The target is a macrophage migration inhibitory factor homolog from Diadema.

Target sequence: MPTAIVTTNAPRDQFSPSFLPSTVRLISDLLDKPFKGIAVILRNDVAMDVYHAGDHVVWIRMIGVGDFADDKRNDEYVSKITQHVSEDTGIPCDLISVSLQDISPTQVGFVDGELALDRIRRRKVKKEEEEMRSSIIGPFL

Starting antibody Fv, numbered sequentially along each chain: VH: QVQLQQPGSELVRPGASVKLSCKASGYYFDFQLIHWVKQRPGQGLEWIGNIYPLYEDTNYNEKFKRKATLTVDTSSNTAYMELSSLTSEDSAVYFCTVNRGDYWGQGTSVTVSS VL: DVVMTQTPLSLPVSLGDQASISCRSSQSLLSSSGFSRVHWYLQKPGQSPKLLIYKVSNRESGVPDRFSGSGSGTDFTLKISRVEAEDLGVYFCSQSNYQPYTFGGGTKLEIK

Co-folded model of the target and the binder:
Amino acid sequence: MPTAIVTTNAPRDQFSPSFLPSTVRLISDLLDKPFKGIAVILRNDVAMDVYHAGDHVVWIRMIGVGDFADDKRNDEYVSKITQHVSEDTGIPCDLISVSLQDISPTQVGFVDGELALDRIRRRKVKKEEEEMRSSIIGPFL
Amino acid sequence: QVQLQQPGSELVRPGASVKLSCKASGYYFDFQLIHWVKQRPGQGLEWIGNIYPLYEDTNYNEKFKRKATLTVDTSSNTAYMELSSLTSEDSAVYFCTVNRGDYWGQGTSVTVSS
Amino acid sequence: DVVMTQTPLSLPVSLGDQASISCRSSQSLLSSSGFSRVHWYLQKPGQSPKLLIYKVSNRESGVPDRFSGSGSGTDFTLKISRVEAEDLGVYFCSQSNYQPYTFGGGTKLEIK
């Protein structure tokens, strides 16, 4: 985490070959996050019922864990992500929409290999400790 | 409200090691880089390195790579920096900071008596 | 390492004066994403540094509008339009474009 999901009716070749890695670097710079665990997903050629017939539009959802609590910083994130996509694709900024979403760390459904492994180990150790205490005391806990 | 709690001072002997703590609250500890910064009396600031608690990934300033070891305990929301083979040049205030410098601990003054 | 050179080292002022502090980097500061990650801090005696300006020109929440930052490439400036007593202290610039991250040597803003 964080994750950016870029959804568009535009074709893949409207985006530069380097769009995915350049967007990872942008998110790393904006949020002060290591590259590890940043995901960028491009969903191109999506069927969309768009208000502007014939136009290419882009919808971007940014998902983080406590990353979007500061309104002033959020303004920077939206502005820079919008500008980045517009410069890469030539799509006007007013056809690009950004949504920022914070989720709870207890509700993280996004998994990478090391993140999932580290969380599973910590949770497994705590669960084994709880089961051992329950086993000693019996079913009346 | 983000808070970073550091001990006020440590008095240590040359050649020993010291482990400095930085206890965090008010934000999701696992998901923010924690940086450590050194300030010698009357001098500027030096970046030591950082750690990302979720992965325990570290980056070090080469000057400190053999001096400092950064670790975390995610169960207690505490970051640690261990300084080894202490000399008088290690006498300084050491800060932890998060959120690109928005929040700083009050600093731990380390004095290496010689 | 990127060297950040601050000038002046000491800046005596009268209250109400305009103050200007310069920070020059030994190489151009521009990330692959096009950001100059140059930041400005104020440190008062016995206190931690406090962030004033991030990424050249962005004022941190709660920082008065008399503080402004500007610059590009290798040359960066912090300006205080009307110095107040609470503005006295040591100012540091920093860069976080390239590891190791580095700080300027500091500028002491003090009363004449």
């Amino acid at each position: 985490m964080p994750t950016a999901i870029v959804t568009t009716n535009a074709p893949r070749d409207q985006f530069s070959p380097s769009f995915l890695p350049s967007t990872v670097r942008l998110i790393s710079d904006l949020l002060d996050k290591p590259f590890k665990g940043i995901a960028v997903i491009l969903r191109n050629d999506v069927a969309m019922d768009v208000y502007h017939a014939g136009d290419h539009v882009v919808w971007i959802r940014m998902i983080g864990v406590g990353d979007f609590a500061d309104d002033k910083r959020n303004d920077e994130y939206v502005s820079k992500i919008t500008q980045h996509v517009s410069e890469d694709t030539g799509i006007p900024c007013d056809l690009i929409s950004v949504s920022l979403q914070d989720i709870s760390p207890t509700q993280v459904g996004f998994v990478d290999g090391e993140l999932a492994l580290d969380r599973i180990r910590r949770r497994k150790v705590k669960k084994e400790e709880e089961e051992m205490r329950s086993s000693i005391i019996g079913p009346f806990l | 409200q983000v808070q970073l709690q550091q001990p006020g001072s440590e008095l240590v002997r040359p050649g020993a090691s010291v482990k400095l703590s930085c206890k965090a609250s008010g934000y999701y500890f696992d998901f923010q880089l924690i940086h450590w910064v050194k300030q010698r009396p009357g001098q500027g600031l030096e970046w030591i390195g950082n750690i990302y608690p979720l992965y325990e990934d570290t980056n070090y300033n080469e000057k400190f790579k053999r001096k400092a070891t950064l670790t975390v305990d995610t169960s207690s929301n505490t970051a640690y920096m261990e300084l080894s083979s202490l000399t008088s040049e290690d006498s300084a205030v050491y800060f932890c900071t998060v959120n690109r410098g928005d929040y700083w601990g009050q600093g731990t003054s380390v004095t290496v008596s010689s | 390492d990127v060297v950040m050179t601050q000038t002046p080292l000491s800046l005596p002022v009268s209250l109400g004066d305009q103050a200007s502090i310069s920070c020059r980097s030994s190489q151009s500061l521009l990330s692959s994403s096009g950001f100059s990650r140059v930041h400005w801090y104020l440190q008062k005696p016995g206190q931690s540094p406090k962030l004033l300006i991030y990424k050249v020109s962005n004022r941190e929440s709660g920082v008065p509008d008399r503080f402004s930052g500007s610059g590009s490439g290798t040359d960066f400036t912090l300006k205080i339009s009307r110095v107040e007593a609470e503005d006295l202290g040591v100012y540091f610039c920093s860069q976080s474009n390239y590891q190791p991250y580095t700080f300027g040597g500091g500028t002491k803003l003090e009363i004449k």

All structures and binding effects described here are predicted, not measured.

Our model suggests that heavy-chain F31L hinders recognition of the target. In CDR-H1, the phenylalanine lies against target V65 and P105, and its backbone hydrogen-bonds to target K33. Leucine keeps the bond and V65 but trades P105 for F110. A flat ring probably fills this nonpolar patch better than a smaller, branched side chain. The starting design remains the current lead.

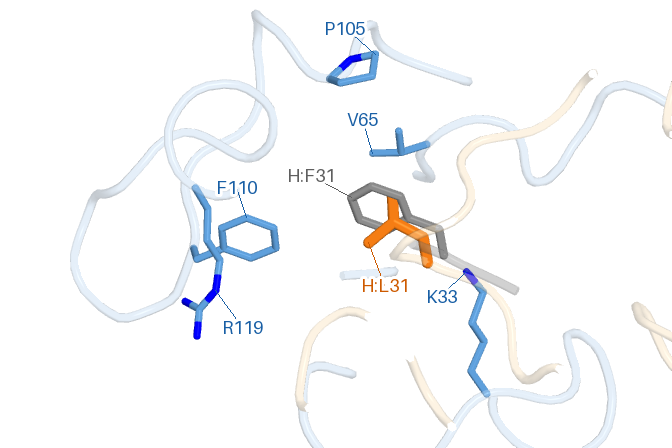
Heavy-chain F31L near target K33, V65, P105 and F110, with the old side chain gray, the new one orange and target residues blue. These views use one predicted model apiece and draw its polar contacts as dashes; a bond that most other predictions lack is treated as absent in the text.

The modeled complex suggests that heavy-chain Y52E with Y55E, versus the current lead, greatly loosens binding. These CDR-H2 tyrosines cover target K33 and P34, and K36 and G37, respectively. Glutamates might seem natural partners for the lysines, but this mutant cannot be placed on the target with confidence. The lost ring surface may matter more than the added charge. Both changes are dropped.

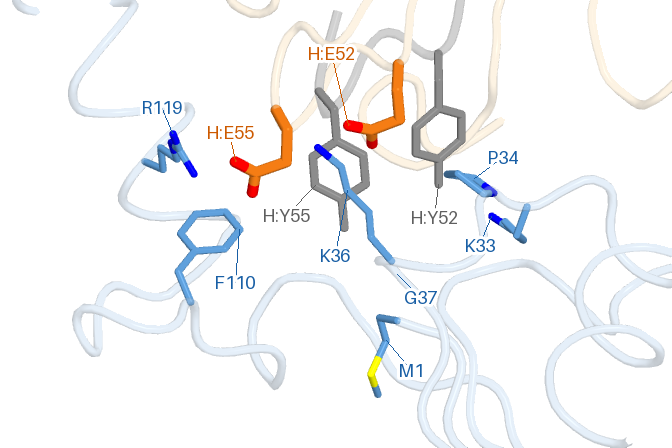
Heavy-chain Y52E and Y55E near target K33, P34, K36 and G37.

For binding to the target, heavy-chain F31L with Y52F is predicted to be detrimental. The leucine again loses target P105, while the phenylalanine keeps target P34 but leaves K33. The antibody shifts, breaking the salt bridge between light-chain R37 and target D32. Since F31L is unfavorable alone, this discarded mutant says little about the tyrosine's hydroxyl.

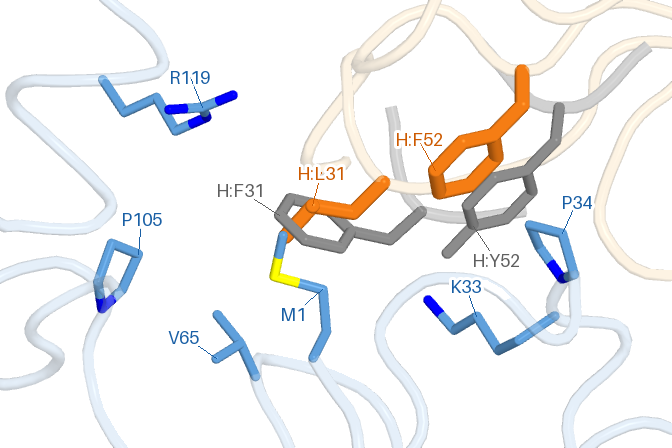
Heavy-chain F31L and Y52F near target K33, P34, V65 and P105.

If the binder undergoes heavy-chain D57Y, its complex is expected to form about as readily. This CDR-H2 position gives up a salt bridge with target K36 for contact with target P34, which heavy-chain L33 now also reaches. The gain and loss appear to cancel, and the aspartate stays.

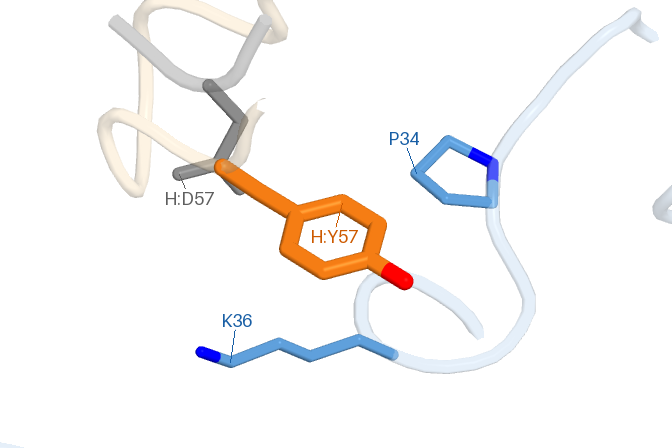
Heavy-chain D57Y beside target P34 and K36.

Our model suggests that light-chain Y54W has little effect on recognition. The tyrosine, a framework residue just before CDR-L2, rests on target R73. Tryptophan spreads over target K72 and E76 as well, but covering more of these flexible, charged side chains seems to earn nothing. The change is not kept.

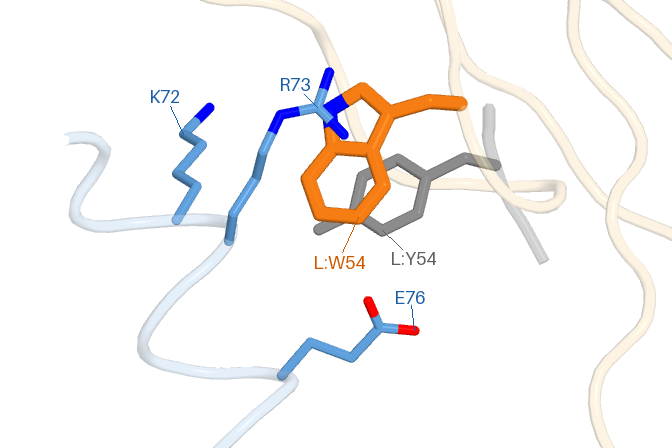
Light-chain Y54W beside target K72, R73 and E76.

The modeled complex suggests that light-chain K55L tightens binding. The CDR-L2 lysine forms a salt bridge with target E76, whereas leucine only grazes target D29 and E76. Nearby, light-chain R37 moves its hydrogen bond from target D29 to S28, and heavy-chain R100 gains one to the backbone of target D29. An exposed salt bridge is often worth little, and removing a positive charge near a helix bearing target K72, R73 and K80 may help. This mutant becomes the current lead.

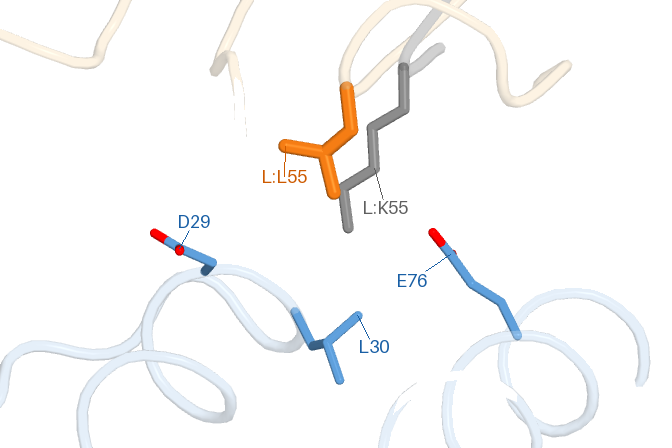
Light-chain K55L near target D29, L30 and E76.

For binding to the target, heavy-chain L54K with light-chain S31L is predicted to be neutral. The CDR-H2 lysine touches target F110 as the leucine does, presumably through its hydrocarbon stem. In CDR-L1, the new leucine loses the serine's hydrogen bond to target D29 and hardly reaches that residue. The pair is tolerated but not adopted.

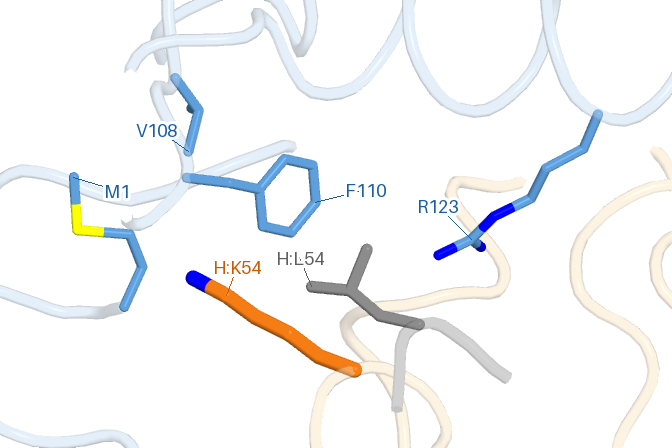
Heavy-chain L54K near target V108, F110 and R123.

If the binder undergoes light-chain R37M, its complex is expected to form more readily. The CDR-L1 arginine hydrogen-bonds to target S28 and forms salt bridges with target D29 and D32; methionine merely rests on D29. However, heavy-chain H35 regains a hydrogen bond to target D32, and heavy-chain L33 reaches target K33. The arginine may be costly to strip of water, or may compete with the heavy chain for that aspartate. R37M is carried forward.

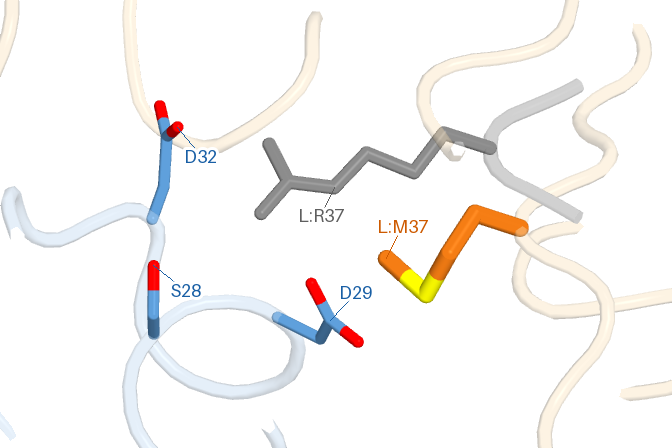
Light-chain R37M beside target S28, D29 and D32.

Our model suggests that heavy-chain L33I with Y52Q severely hinders recognition. The CDR-H1 isoleucine touches target D32, K33 and P34 just as leucine does, and the glutamine still meets P34, so the contacts do not explain the result. Isoleucine's different branching or the loss of a ring against proline could be responsible. Neither change is kept.

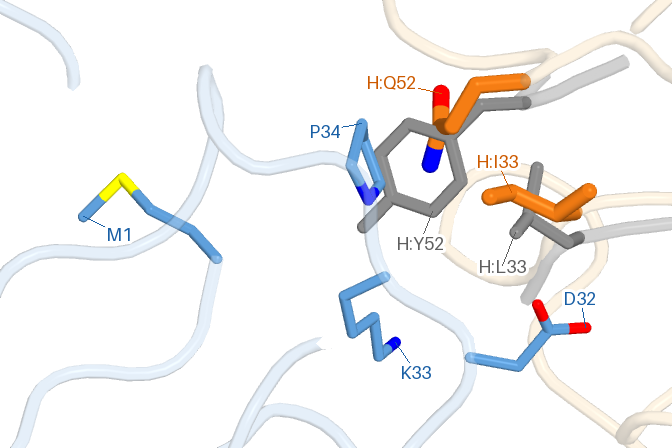
Heavy-chain L33I and Y52Q near target D32, K33 and P34.

The modeled complex suggests that light-chain S31T leaves binding essentially unchanged. The serine touches target R25 and hydrogen-bonds to target D29, while threonine keeps only the R25 contact. As with leucine here, losing that bond appears to cost little. The current lead stands.

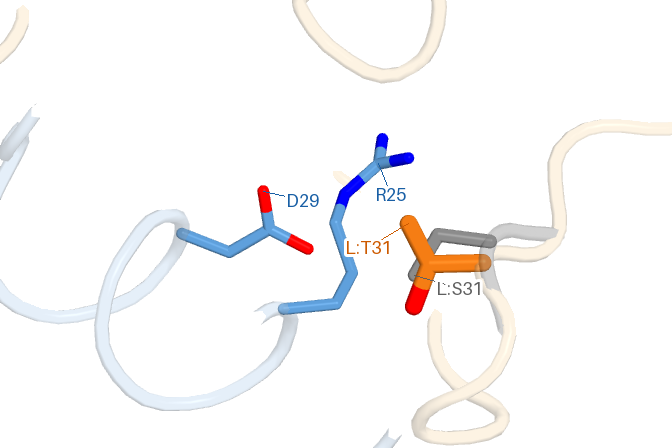
Light-chain S31T beside target R25 and D29.

For binding to the target, heavy-chain L54F is predicted to be neutral. Leucine touches only target F110; phenylalanine adds target A116 and R119, plus a backbone hydrogen bond to R123. Together with the lysine result, this suggests a permissive position where extra contact brings little. The leucine stays.

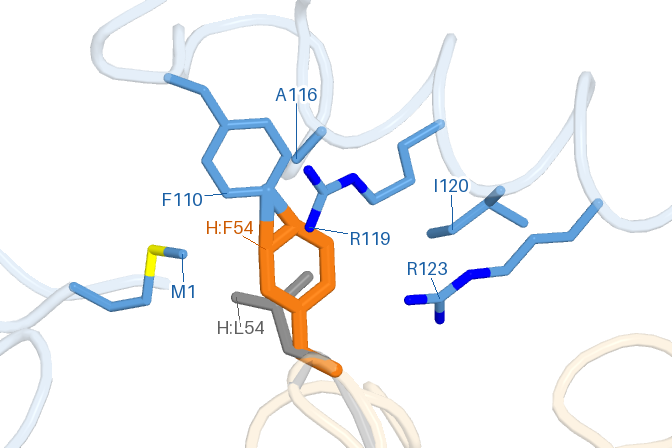
Heavy-chain L54F among target F110, A116, R119 and R123.

If the binder undergoes light-chain M37Y and N97S, its complex is expected to form more readily. Tyrosine keeps the methionine's contact with target D29 and adds a hydrogen bond without adding charge. The CDR-L3 serine preserves the asparagine's backbone bond to target R25. Elsewhere, the backbone of heavy-chain N99 bonds to target D32, and light-chain L55 reaches target K80. The credit cannot be divided between the two changes, and both enter the current lead.

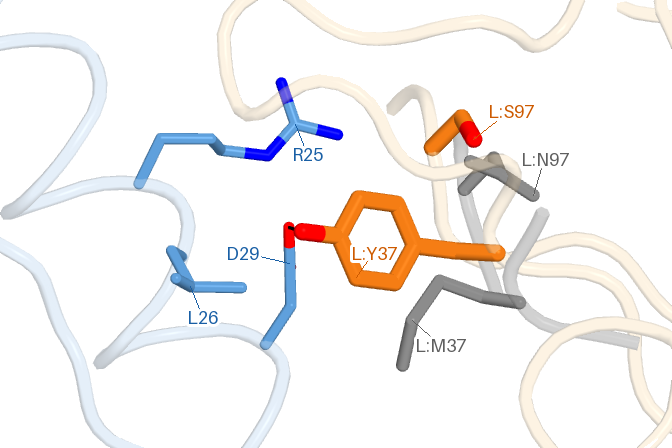
Light-chain M37Y and N97S near target R25, L26 and D29.

Our model suggests that light-chain S31T, in this new background, scarcely affects recognition. Threonine rests against target R25, which serine now only brushes. The heavy-chain backbone gains hydrogen bonds to target R73 and R123, but heavy-chain D102 loses its salt bridge with target R73, perhaps offsetting them. The change is set aside.

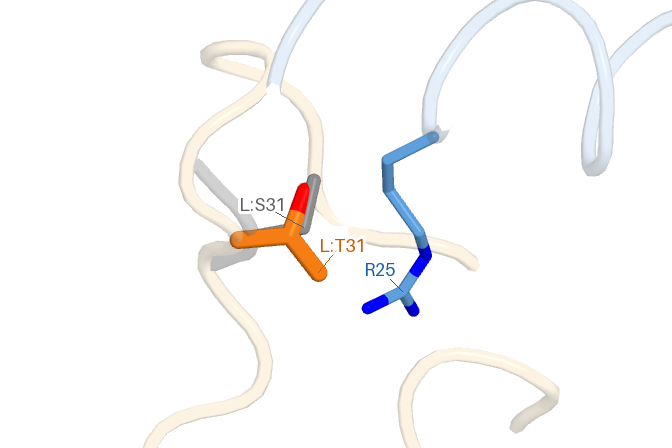
Light-chain S31T beside target R25.

The modeled complex suggests that light-chain S31T with Y54A tightens binding. Threonine again meets target R25, while alanine all but gives up the tyrosine's contact with target E76. Heavy-chain N99, in CDR-H3, loses its bond to target D32 but engages target R73 through both backbone and side chain, and heavy-chain D102 keeps its salt bridge. Light-chain Y37 loses its hydrogen bond to target D29, so that bond seems dispensable.

Because S31T alone is neutral, the gain points to Y54A, by itself or in combination. Removing the ring may let target R73 settle against CDR-H3, room that tryptophan would not provide either. Both changes are carried forward.

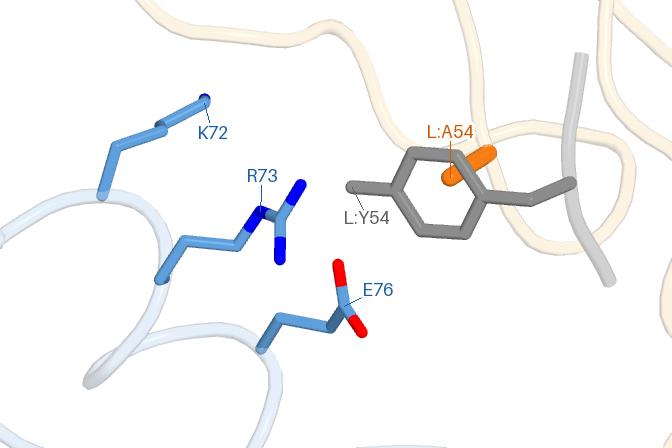
Light-chain Y54A near target K72, R73 and E76.

For binding to the target, heavy-chain F31D with R100S is predicted to be highly detrimental. The aspartate gains a salt bridge with target K33 and a bond to the backbone of target M1, but abandons target V65, P105 and A116 and lies near the like charge of D67. In CDR-H3, serine keeps a backbone bond to target D32 and adds one to D29, but loses the arginine's packing on D32, its bond to target L30 and its salt bridge with E76. Either loss could dominate, and both changes are dropped.

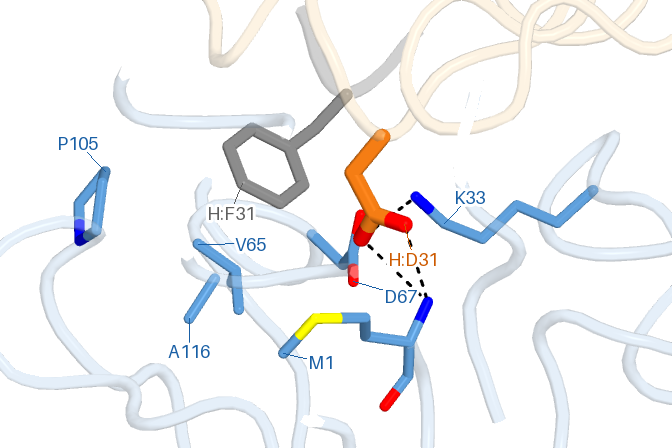
Heavy-chain F31D among target M1, K33, V65, D67, P105 and A116.

If the binder undergoes light-chain S97L, its complex is expected to form about as readily. Leucine adds side-chain contact with target R25, while heavy-chain R100 trades contacts with target L30 and D32 for a salt bridge with D29. The backbone bond to target R25 persists with asparagine, serine or leucine, which may explain the tolerance. The serine stays.

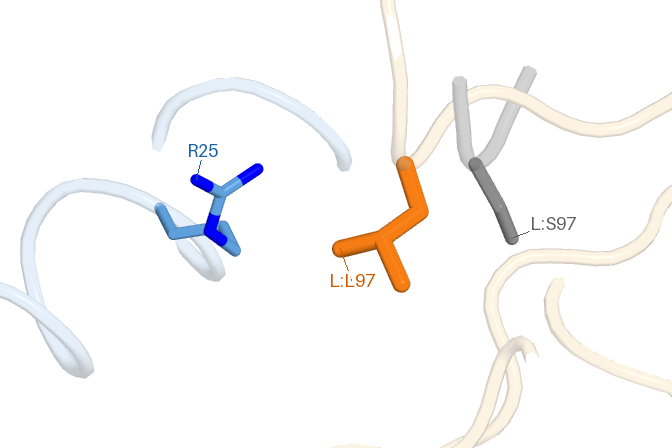
Light-chain S97L beside target R25.

The best design carries light-chain S31T, R37Y, Y54A, K55L and N97S with an unchanged heavy chain. It has a confidently modeled interface and is predicted to bind far better than the start.

Final sequence: VH: QVQLQQPGSELVRPGASVKLSCKASGYYFDFQLIHWVKQRPGQGLEWIGNIYPLYEDTNYNEKFKRKATLTVDTSSNTAYMELSSLTSEDSAVYFCTVNRGDYWGQGTSVTVSS VL: DVVMTQTPLSLPVSLGDQASISCRSSQSLLTSSGFSYVHWYLQKPGQSPKLLIALVSNRESGVPDRFSGSGSGTDFTLKISRVEAEDLGVYFCSQSSYQPYTFGGGTKLEIK

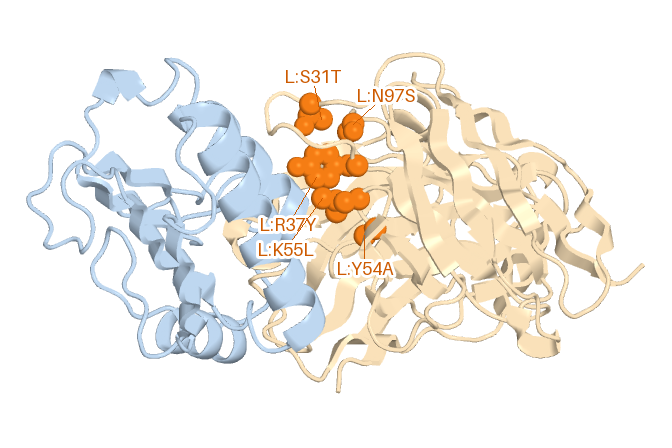
The whole final complex, with the target pale blue, the binder pale orange and side chains that differ from the start as orange spheres.

The predictions favor keeping the heavy-chain core. The clearest preference is for heavy-chain F31, a ring over target V65 and P105. Heavy-chain L33, Y52 and Y55 along target D32 to K36, and heavy-chain R100 between target D32 and E76, also seem worth preserving, although they are changed only in pairs. Heavy-chain H35 supplies a hydrogen bond to target D32, and heavy-chain N99 and D102 are polar partners for target R73.

On the light chain, the predictions favor uncharged side chains: methionine or tyrosine at position 37 against target D29, leucine at 55 near target K80, and probably a small residue at 54. Light-chain positions 31 and 97 and heavy-chain positions 54 and 57 appear tolerant. They argue against replacing the heavy-chain rings with small or polar residues, adding bulk merely to touch more surface, and assuming that a charge belongs wherever it can form a salt bridge.